# Fitting an antibody to the proline-rich loops of Mmf1

Proline-rich loops pose an awkward chemical problem: proline has no backbone NH to donate a hydrogen bond, and its ring offers only a small nonpolar surface. At this site on mitochondrial protein Mmf1 from leotiomyceta, such loops also carry hydrophobic, polar and charged side chains, all of which an antibody Fv must accommodate. Every structure and binding effect described here is computed rather than measured.

Target sequence: MSKARTPIRTQKAPLPPPFLSQGMIAGDLVYCSGQVGVDPNTGKMVEGPIQNRAKQVLQNLGAVLEAGGSSLQDVVKVNIFLADMGDFTAVNEVYSSFFADPKPARTCVAVKTLPLGTDVEIECSGLVTRDNRNSRL

Starting Fv: VH: EVQLVQSGAEVKKPGSSVKVSCKASGGNFRNSENSWVRQAPGQGLEWMGGIFLLLDSLNYAQKFQGRVTITADESTSTAYMELSSLRSEDTAVYYCARVDWDGYLATVSWGQGTLVTVSS VL: NFMLTQPHSVSESPGKTVTISCTRSSGEIIMNDSYWYQQRPGSAPTTVIYRDKFRPSGVPDRFSGSIDSSSNSASLTISGLKTEDEADYYCQSDDRSTGISVFGGGTKLTVL

Predicted complex (target, then binder):
Amino acid sequence: MSKARTPIRTQKAPLPPPFLSQGMIAGDLVYCSGQVGVDPNTGKMVEGPIQNRAKQVLQNLGAVLEAGGSSLQDVVKVNIFLADMGDFTAVNEVYSSFFADPKPARTCVAVKTLPLGTDVEIECSGLVTRDNRNSRL
Amino acid sequence: EVQLVQSGAEVKKPGSSVKVSCKASGGNFRNSENSWVRQAPGQGLEWMGGIFLLLDSLNYAQKFQGRVTITADESTSTAYMELSSLRSEDTAVYYCARVDWDGYLATVSWGQGTLVTVSS
Amino acid sequence: NFMLTQPHSVSESPGKTVTISCTRSSGEIIMNDSYWYQQRPGSAPTTVIYRDKFRPSGVPDRFSGSIDSSSNSASLTISGLKTEDEADYYCQSDDRSTGISVFGGGTKLTVL
Repeated sequence: MSKARTPIRTQKAPLPPPFLSQGMIAGDLVYCSGQVGVDPNTGKMVEGPIQNRAKQVLQNLGAVLEAGGSSLQDVVKVNIFLADMGDFTAVNEVYSSFFADPKPARTCVAVKTLPLGTDVEIECSGLVTRDNRNSRL
Repeated sequence: EVQLVQSGAEVKKPGSSVKVSCKASGGNFRNSENSWVRQAPGQGLEWMGGIFLLLDSLNYAQKFQGRVTITADESTSTAYMELSSLRSEDTAVYYCARVDWDGYLATVSWGQGTLVTVSS
Repeated sequence: NFMLTQPHSVSESPGKTVTISCTRSSGEIIMNDSYWYQQRPGSAPTTVIYRDKFRPSGVPDRFSGSIDSSSNSASLTISGLKTEDEADYYCQSDDRSTGISVFGGGTKLTVL
């Protein structure tokens, strides 16, 4: 295994701007950039209640993890950022359906503003569990 | 909406230089990629180079390396392209093009073009 | 550096669908951004597709872009062709590792 950092890029999540990667593989972990509720196929923020955006966020993270040889079931740490802690229960209902036991470690905090003026952003890190044809190539 | 306005047409002699400007109205100049593209009569689009201040990035197509200089003045939101040692085959319309970033979102804009005629 | 290869010309009847290909010679097209531009005679280019598949405001949804990793190509598809779609079309792809960009040779679309 290489000690280098390997960027992740997949069309199944919103394509990254030139100043960040969707995720990075380093050692045994995939480090995902924070995701907001943008649909990777339309490039637009998902409308409706916050649950719709949280679902899209977790799907986007899942796609980045899969491209890095990980999965949502391999996540070890989650950070949730909310525009309003009043949305905690709504986001938690969606969140709970995406993670099996043992649950990842988690932080959830409120922030002043989020990108694109949205109400939820989530980042995570997960274990690499599948061969991704890294430094041997 | 970002609008790009370029300097006017120029007539130049072989061996001289030309400097074309591209002033932006709107957007965040540092957070944008500013590119220069030319089109000779009857020909296709040809990328010359680009500058992206946020990333301290300045790159030129190999064909123009050594003859093209791209600069930017953030205080006036203006990008510049200077092409030296002009030849008759440098007669073309020169366009600026710009990608403005807002997180994952991008907006693409084109200038109106600047005709540069190189003749003896 | 790399090259982008487009067909020189394509033609099709109004109401039909046309697809213009753009094949990248080296480096993975899916790892970089691709763009499509429309240019009518005497006019500046306008963007019809940015970042592989997205339309700028004002571009009709009958314009679509796609990427095919197996052929290392981008495609512009125009459905419901109208006579106003007759133009030159250029693809562009970046190279993130070098910071350069390349245009395809252009495709003249004729609507008969």

H: and L: mark the binder's heavy and light chains, and unprefixed residues belong to the target. Numbering runs sequentially along each chain, not by an antibody scheme. Each mutant is made from, and compared with, the best design so far, called the template.

## 1. L:p.Asp33Pro

Per the model, L:p.Asp33Pro probably impairs recognition of the target. In CDR-L1, L:Asp33 forms a salt bridge with target Arg9. Proline removes the charge and constrains the backbone. Either could matter, but the mutant cannot be placed reliably on the target, so its contacts are unknown.

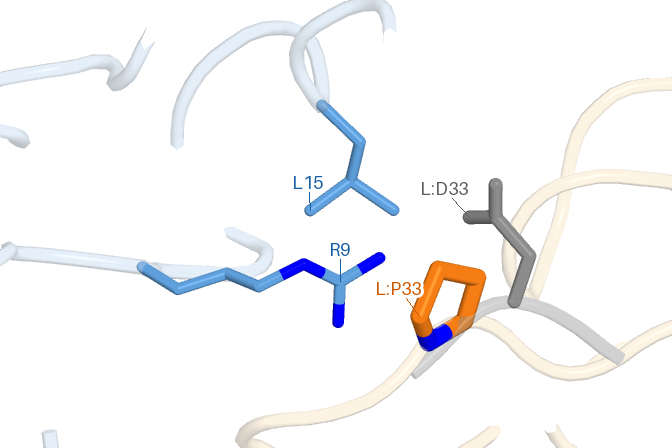
L:p.Asp33Pro, with the old side chain in gray, the new one in orange, and target Arg9 and Leu15 in blue. Throughout, dashed lines are the polar contacts of just the one model drawn; only those that persist from model to model count as bonds in the text.

## 2. L:p.Asp52Lys

The prediction for L:p.Asp52Lys is a major setback. The CDR-L2 aspartate hydrogen-bonds to target Gln11, while the lysine mutant yields no trustworthy complex. A longer, positive side chain plausibly forfeits that bond and repels nearby Arg9.

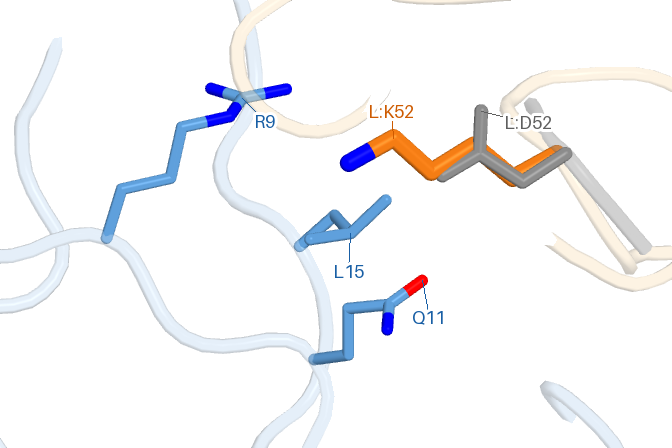
L:p.Asp52Lys beside target Arg9, Gln11 and Leu15.

## 3. H:p.Glu33His

With H:p.Glu33His in place, the binder is predicted to match the template. The CDR-H1 glutamate only grazes target Pro18, and histidine finds no lasting partner, so little seems to be at stake. The mutation is not kept.

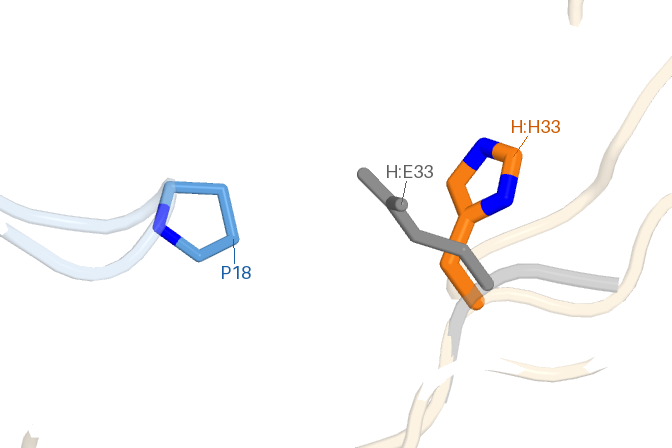
H:p.Glu33His near target Pro18.

## 4. L:p.Asn32His

Taken alone, the L:p.Asn32His mutant is expected to bind about as tightly as the template. Both residues merely brush target Arg9 from CDR-L1. Elsewhere, L:Ile67 gains contact with Gln11 without evident benefit, and the starting design remains the template.

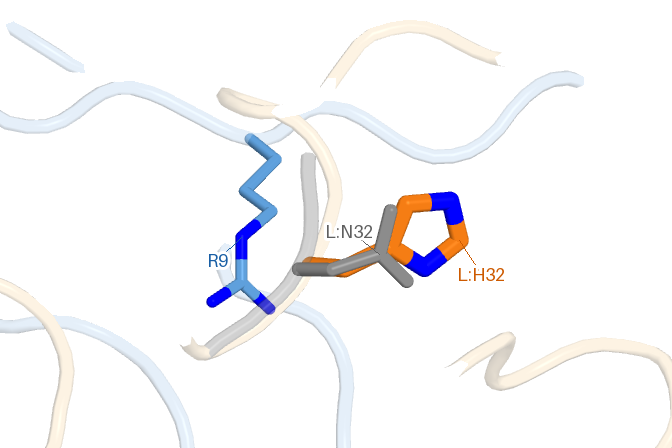
L:p.Asn32His near target Arg9.

## 5. H:p.Gly103Tyr

Per the model, H:p.Gly103Tyr probably enhances recognition. Lacking a side chain, this CDR-H3 glycine scarcely reaches target Pro17 and Phe19. Tyrosine rests against Pro115 and Leu116 and hydrogen-bonds to Glu121, while L:Ile67 meets Gln11. The likely gain is that the ring covers nonpolar surface that glycine leaves unused. This mutant becomes the template.

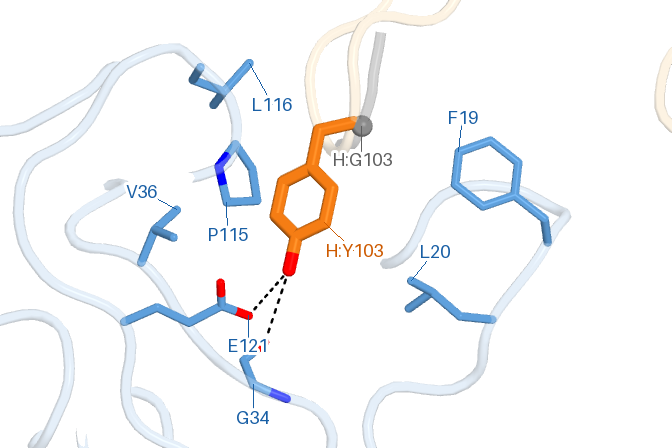
H:p.Gly103Tyr among target residues including Phe19, Pro115, Leu116 and Glu121.

## 6. H:p.Asn31Arg, H:p.Tyr104Asn and L:p.Arg96Glu

The computed result for H:p.Asn31Arg, H:p.Tyr104Asn and L:p.Arg96Glu together is a neutral change. In CDR-H1, H:Arg31 loses the asparagine's faint contact with target Phe19. In CDR-H3, H:Tyr104 lies along Pro14 through Pro17 and against Leu20, whereas asparagine retains only Pro17. L:Arg51 also loses its bond to the Leu15 backbone.

In CDR-L3, L:Glu96 gives up packing against Pro18 but removes a positive charge near Arg9, which it hardly contacts. Reduced repulsion may offset the lost packing, though the effects cannot be separated. The template stays.

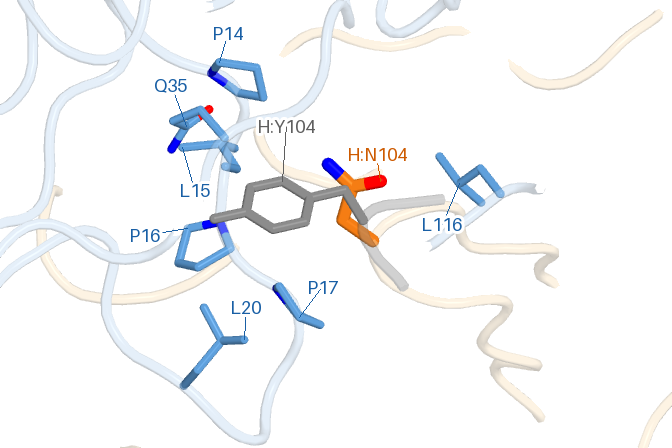
H:p.Tyr104Asn beside target Pro14, Leu15, Pro16, Pro17 and Leu20.

## 7. H:p.Glu33Ala, H:p.Phe52His and H:p.Tyr104His

With H:p.Glu33Ala, H:p.Phe52His and H:p.Tyr104His in place, the binder is predicted to fall far below the template. Beforehand, H:Glu33 skims target Pro18, H:Phe52 in CDR-H2 presses against it, and H:Tyr104 covers Pro14 through Pro17 and Leu20. The mutant has no dependable bound structure. Aromatic faces suit proline rings, and the smaller, more polar histidines may serve less well, but no single mutation can be blamed.

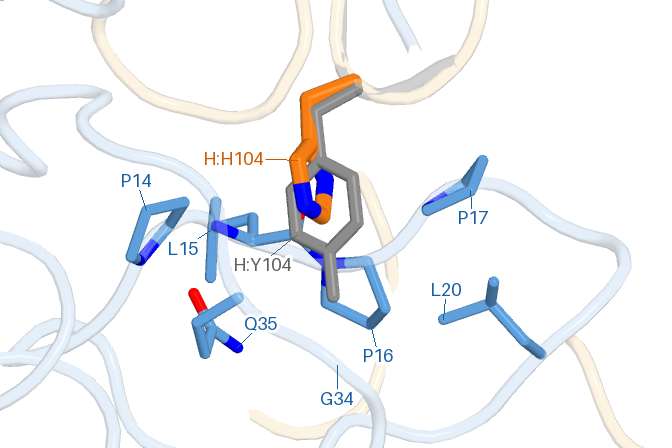
H:p.Tyr104His with target Pro14 through Pro17, Leu20, Gly34 and Gln35.

## 8. L:p.Asp33Leu

On its own, L:p.Asp33Leu is expected to weaken binding relative to the template. The salt bridge to target Arg9 gives way to a glancing contact, and L:Ile67 leaves Gln11. L:Arg51 no longer sits near the like charge of Arg9, but that relief appears insufficient. Because leucine roughly resembles aspartate in shape, the missing charge is the likely cause.

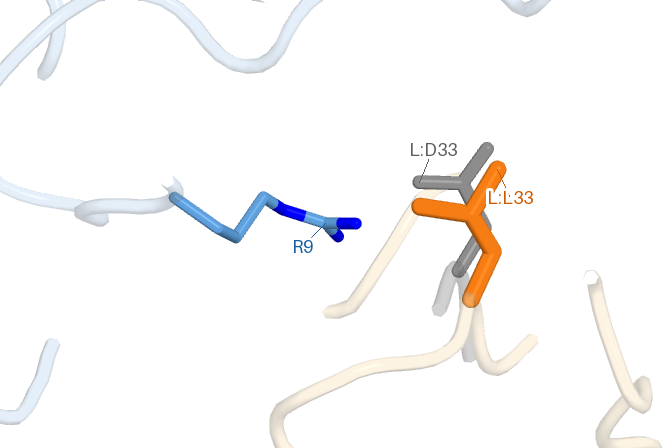
L:p.Asp33Leu beside target Arg9.

## 9. L:p.Ile30Val

Per the model, L:p.Ile30Val probably leaves recognition intact. The shorter CDR-L1 residue keeps its backbone hydrogen bond to target Arg9 but loses packing against C-terminal Arg136 and Leu137. The contact between L:Ile67 and Gln11 also goes. These lost contacts seem dispensable, and the template is unchanged.

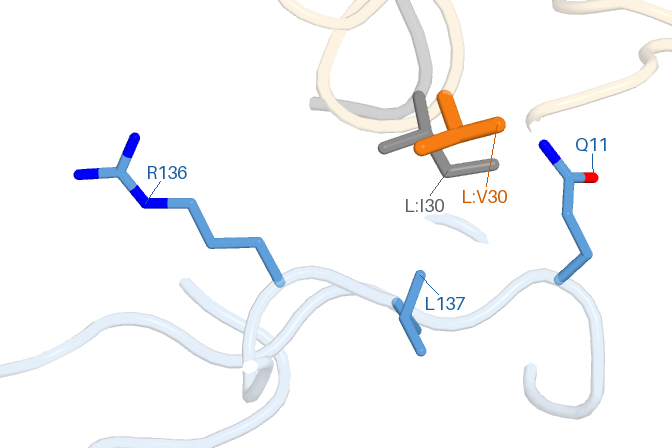
L:p.Ile30Val with target Gln11, Arg136 and Leu137.

## 10. L:p.Ile30Leu

The prediction for L:p.Ile30Leu is a neutral change. Leucine trades target Arg136 and Leu137 for Gln11, which L:Ile67 releases. The backbone bond to Arg9 again survives, suggesting that the main chain matters more here than the side chain's exact shape. This mutation is not carried forward.

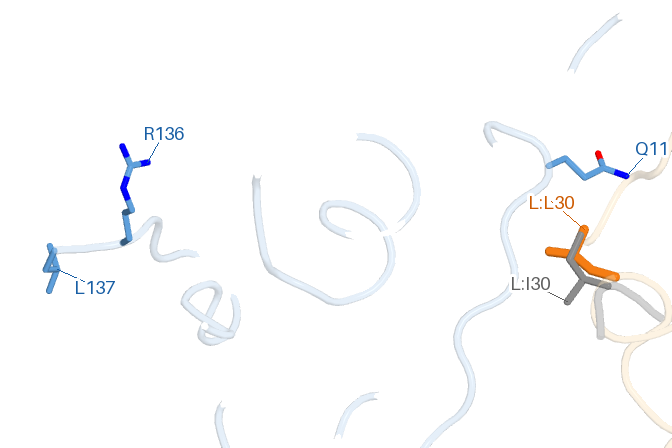
L:p.Ile30Leu with target Gln11, Arg136 and Leu137.

## 11. H:p.Leu105Asn, L:p.Glu28Leu and L:p.Ile30Asp

With H:p.Leu105Asn, L:p.Glu28Leu and L:p.Ile30Asp in place, the modelled binder outperforms the template. In CDR-H3, H:Asn105 keeps the leucine's contact with target Leu116. In CDR-L1, L:Glu28 only brushes Arg136, whereas L:Leu28 takes over the packing of L:Ile30 against Arg136 and Leu137. L:Asp30 preserves the backbone bond to Arg9.

Arg9 also gains a salt bridge with L:Asp52 and a bond to the L:Asn32 backbone, and is no longer close to L:Arg51. Gln11 exchanges its L:Ile67 contact for a hydrogen bond with L:Lys53. A more favorable environment around Arg9 may explain the gain, but the credit belongs to the set. All three mutations enter the template.

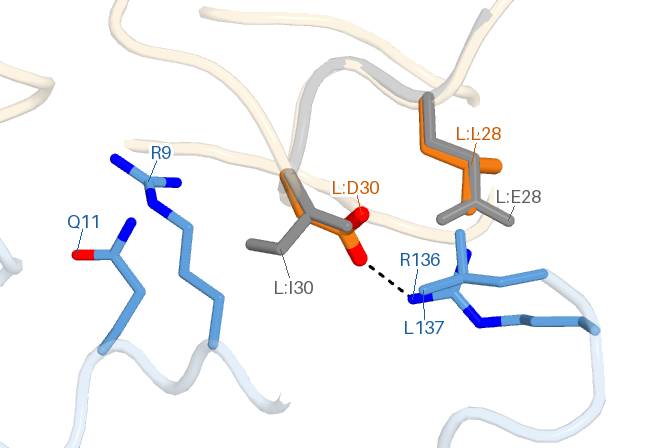
L:p.Ile30Asp and L:p.Glu28Leu with target Arg9, Gln11, Arg136 and Leu137.

## 12. L:p.Asp33Tyr

Taken alone, the L:p.Asp33Tyr mutant is predicted to bind far less tightly than the template. Tyrosine lies against target Arg9 and Leu15 and hydrogen-bonds to the Pro16 backbone, but the salt bridge is gone. So are the contacts of L:Asp30 with Arg9, L:Met31 with Pro7, and H:Tyr104 with Leu20. As with proline and leucine, losing the charge is probably costly, and the bulky ring may also displace its neighbors.

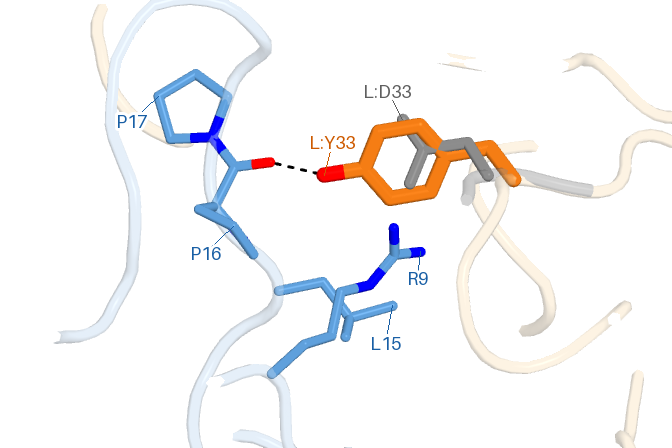
L:p.Asp33Tyr among target Arg9, Leu15, Pro16 and Pro17.

## 13. L:p.Arg51His

Per the model, L:p.Arg51His probably preserves recognition. In CDR-L2, histidine still touches target Leu15 and bonds to the Pro16 backbone, but lacks arginine's bond to the Leu15 backbone. H:Tyr104 swaps Leu20 for Val36, and L:Arg96 gains a bond to the Pro17 backbone. These shifts appear to cancel, and the template keeps arginine.

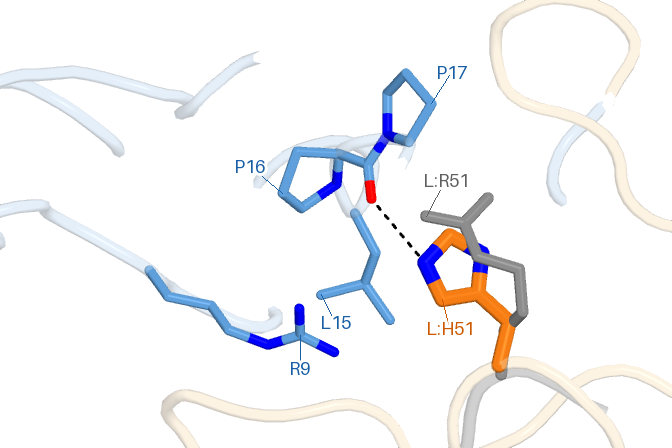
L:p.Arg51His among target Arg9, Leu15, Pro16 and Pro17.

## 14. L:p.Asn32Leu

The computed result for L:p.Asn32Leu is a setback. Its backbone bond to target Arg9 persists, so the direct contact does not explain this. Elsewhere, H:Leu54 loses Phe19, L:Met31 loses Pro7, and H:Tyr104 exchanges Leu20 for Val36. Leucine may alter how the Fv sits, although histidine is tolerated here in the starting design.

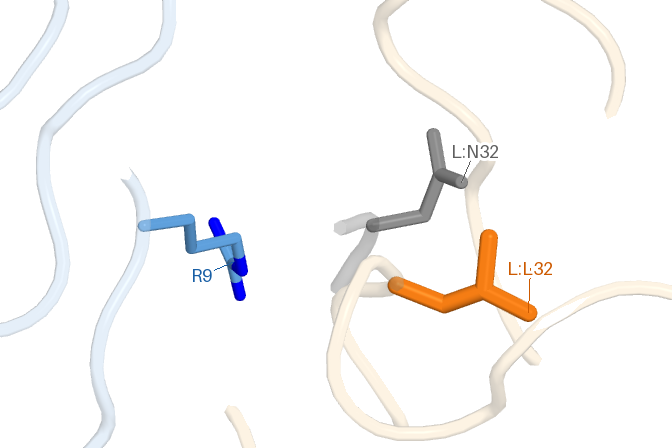
L:p.Asn32Leu near target Arg9.

## 15. L:p.Phe54Tyr

With L:p.Phe54Tyr in place, the binder is predicted to outperform the template. The CDR-L2 phenylalanine rests on target Thr42 and Gly43. Tyrosine extends that packing to Leu15 and Asn41 and hydrogen-bonds to the backbones of Leu15 and Pro40. Meanwhile, H:Trp101 gains contact with Phe19, and L:Arg51 loses its Pro16 bond. The added hydroxyl probably helps by bridging neighboring target loops, and the mutation is kept.

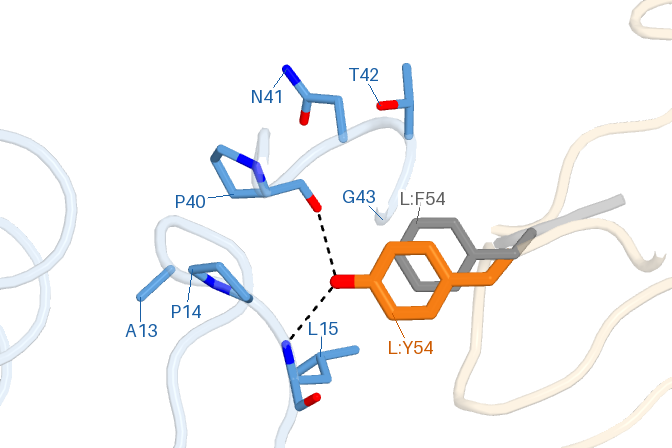
L:p.Phe54Tyr with target Leu15, Pro40, Asn41, Thr42 and Gly43.

## 16. H:p.Leu54Ser

By itself, H:p.Leu54Ser is expected to leave binding about as tight as the template's. The CDR-H2 leucine leans on target Phe19, whereas serine makes no persistent contact. H:Tyr103 regains a hydrogen bond to Glu121 that the current template lacks, which may compensate. The template stands.

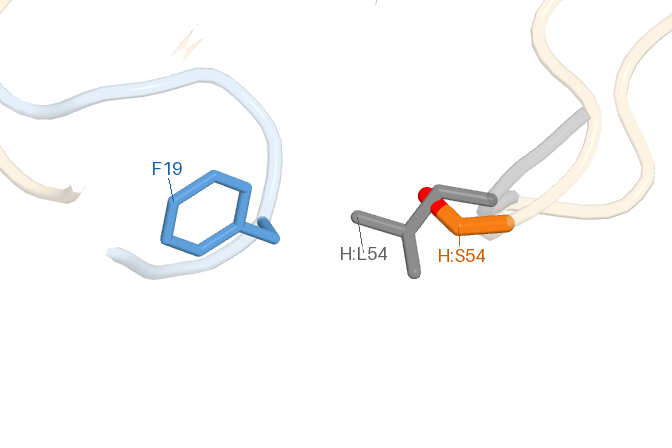
H:p.Leu54Ser near target Phe19.

## The final design and what the target wants

The best design is mutant 15, which carries H:p.Gly103Tyr, H:p.Leu105Asn, L:p.Glu28Leu, L:p.Ile30Asp and L:p.Phe54Tyr. It is predicted to be far better than the starting Fv, and its interface is modelled with confidence.

Final Fv: VH: EVQLVQSGAEVKKPGSSVKVSCKASGGNFRNSENSWVRQAPGQGLEWMGGIFLLLDSLNYAQKFQGRVTITADESTSTAYMELSSLRSEDTAVYYCARVDWDYYNATVSWGQGTLVTVSS VL: NFMLTQPHSVSESPGKTVTISCTRSSGLIDMNDSYWYQQRPGSAPTTVIYRDKYRPSGVPDRFSGSIDSSSNSASLTISGLKTEDEADYYCQSDDRSTGISVFGGGTKLTVL

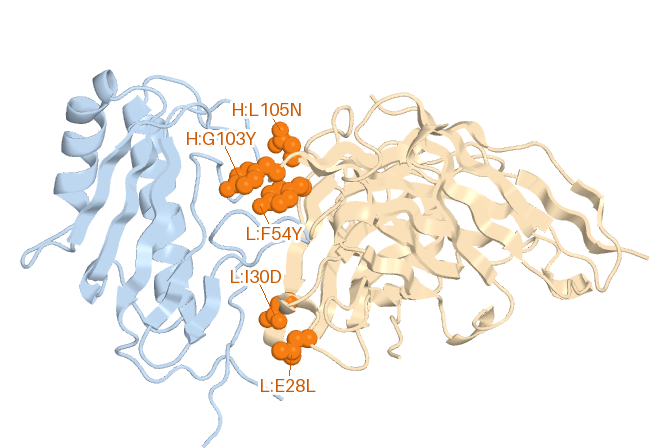
The final complex, with the target in pale blue, the binder in pale orange, and side chains that differ from the start as orange spheres.

The predictions favor an acidic setting for target Arg9, with salt bridges from L:Asp33 and L:Asp52 and backbone bonds from L:Asp30 and L:Asn32. They also favor tyrosine where its benefit is individually tested: H:Tyr103 covers Val36, Pro115 and Leu116, and L:Tyr54 links the Leu15 and Pro40 backbones. L:Leu28, L:Asp30 and H:Asn105 are supported only as a group.

Aromatic H:Phe52, H:Trp101 and H:Tyr104 line the proline-rich stretch, although H:Tyr104 is replaceable in one combination. There appears to be more freedom at H:33, H:54, L:30 and L:51. The models argue against removing the carboxylate at L:33, even for extra packing, and against lysine at L:52, leucine at L:32, or histidines at H:52 and H:104 combined with alanine at H:33.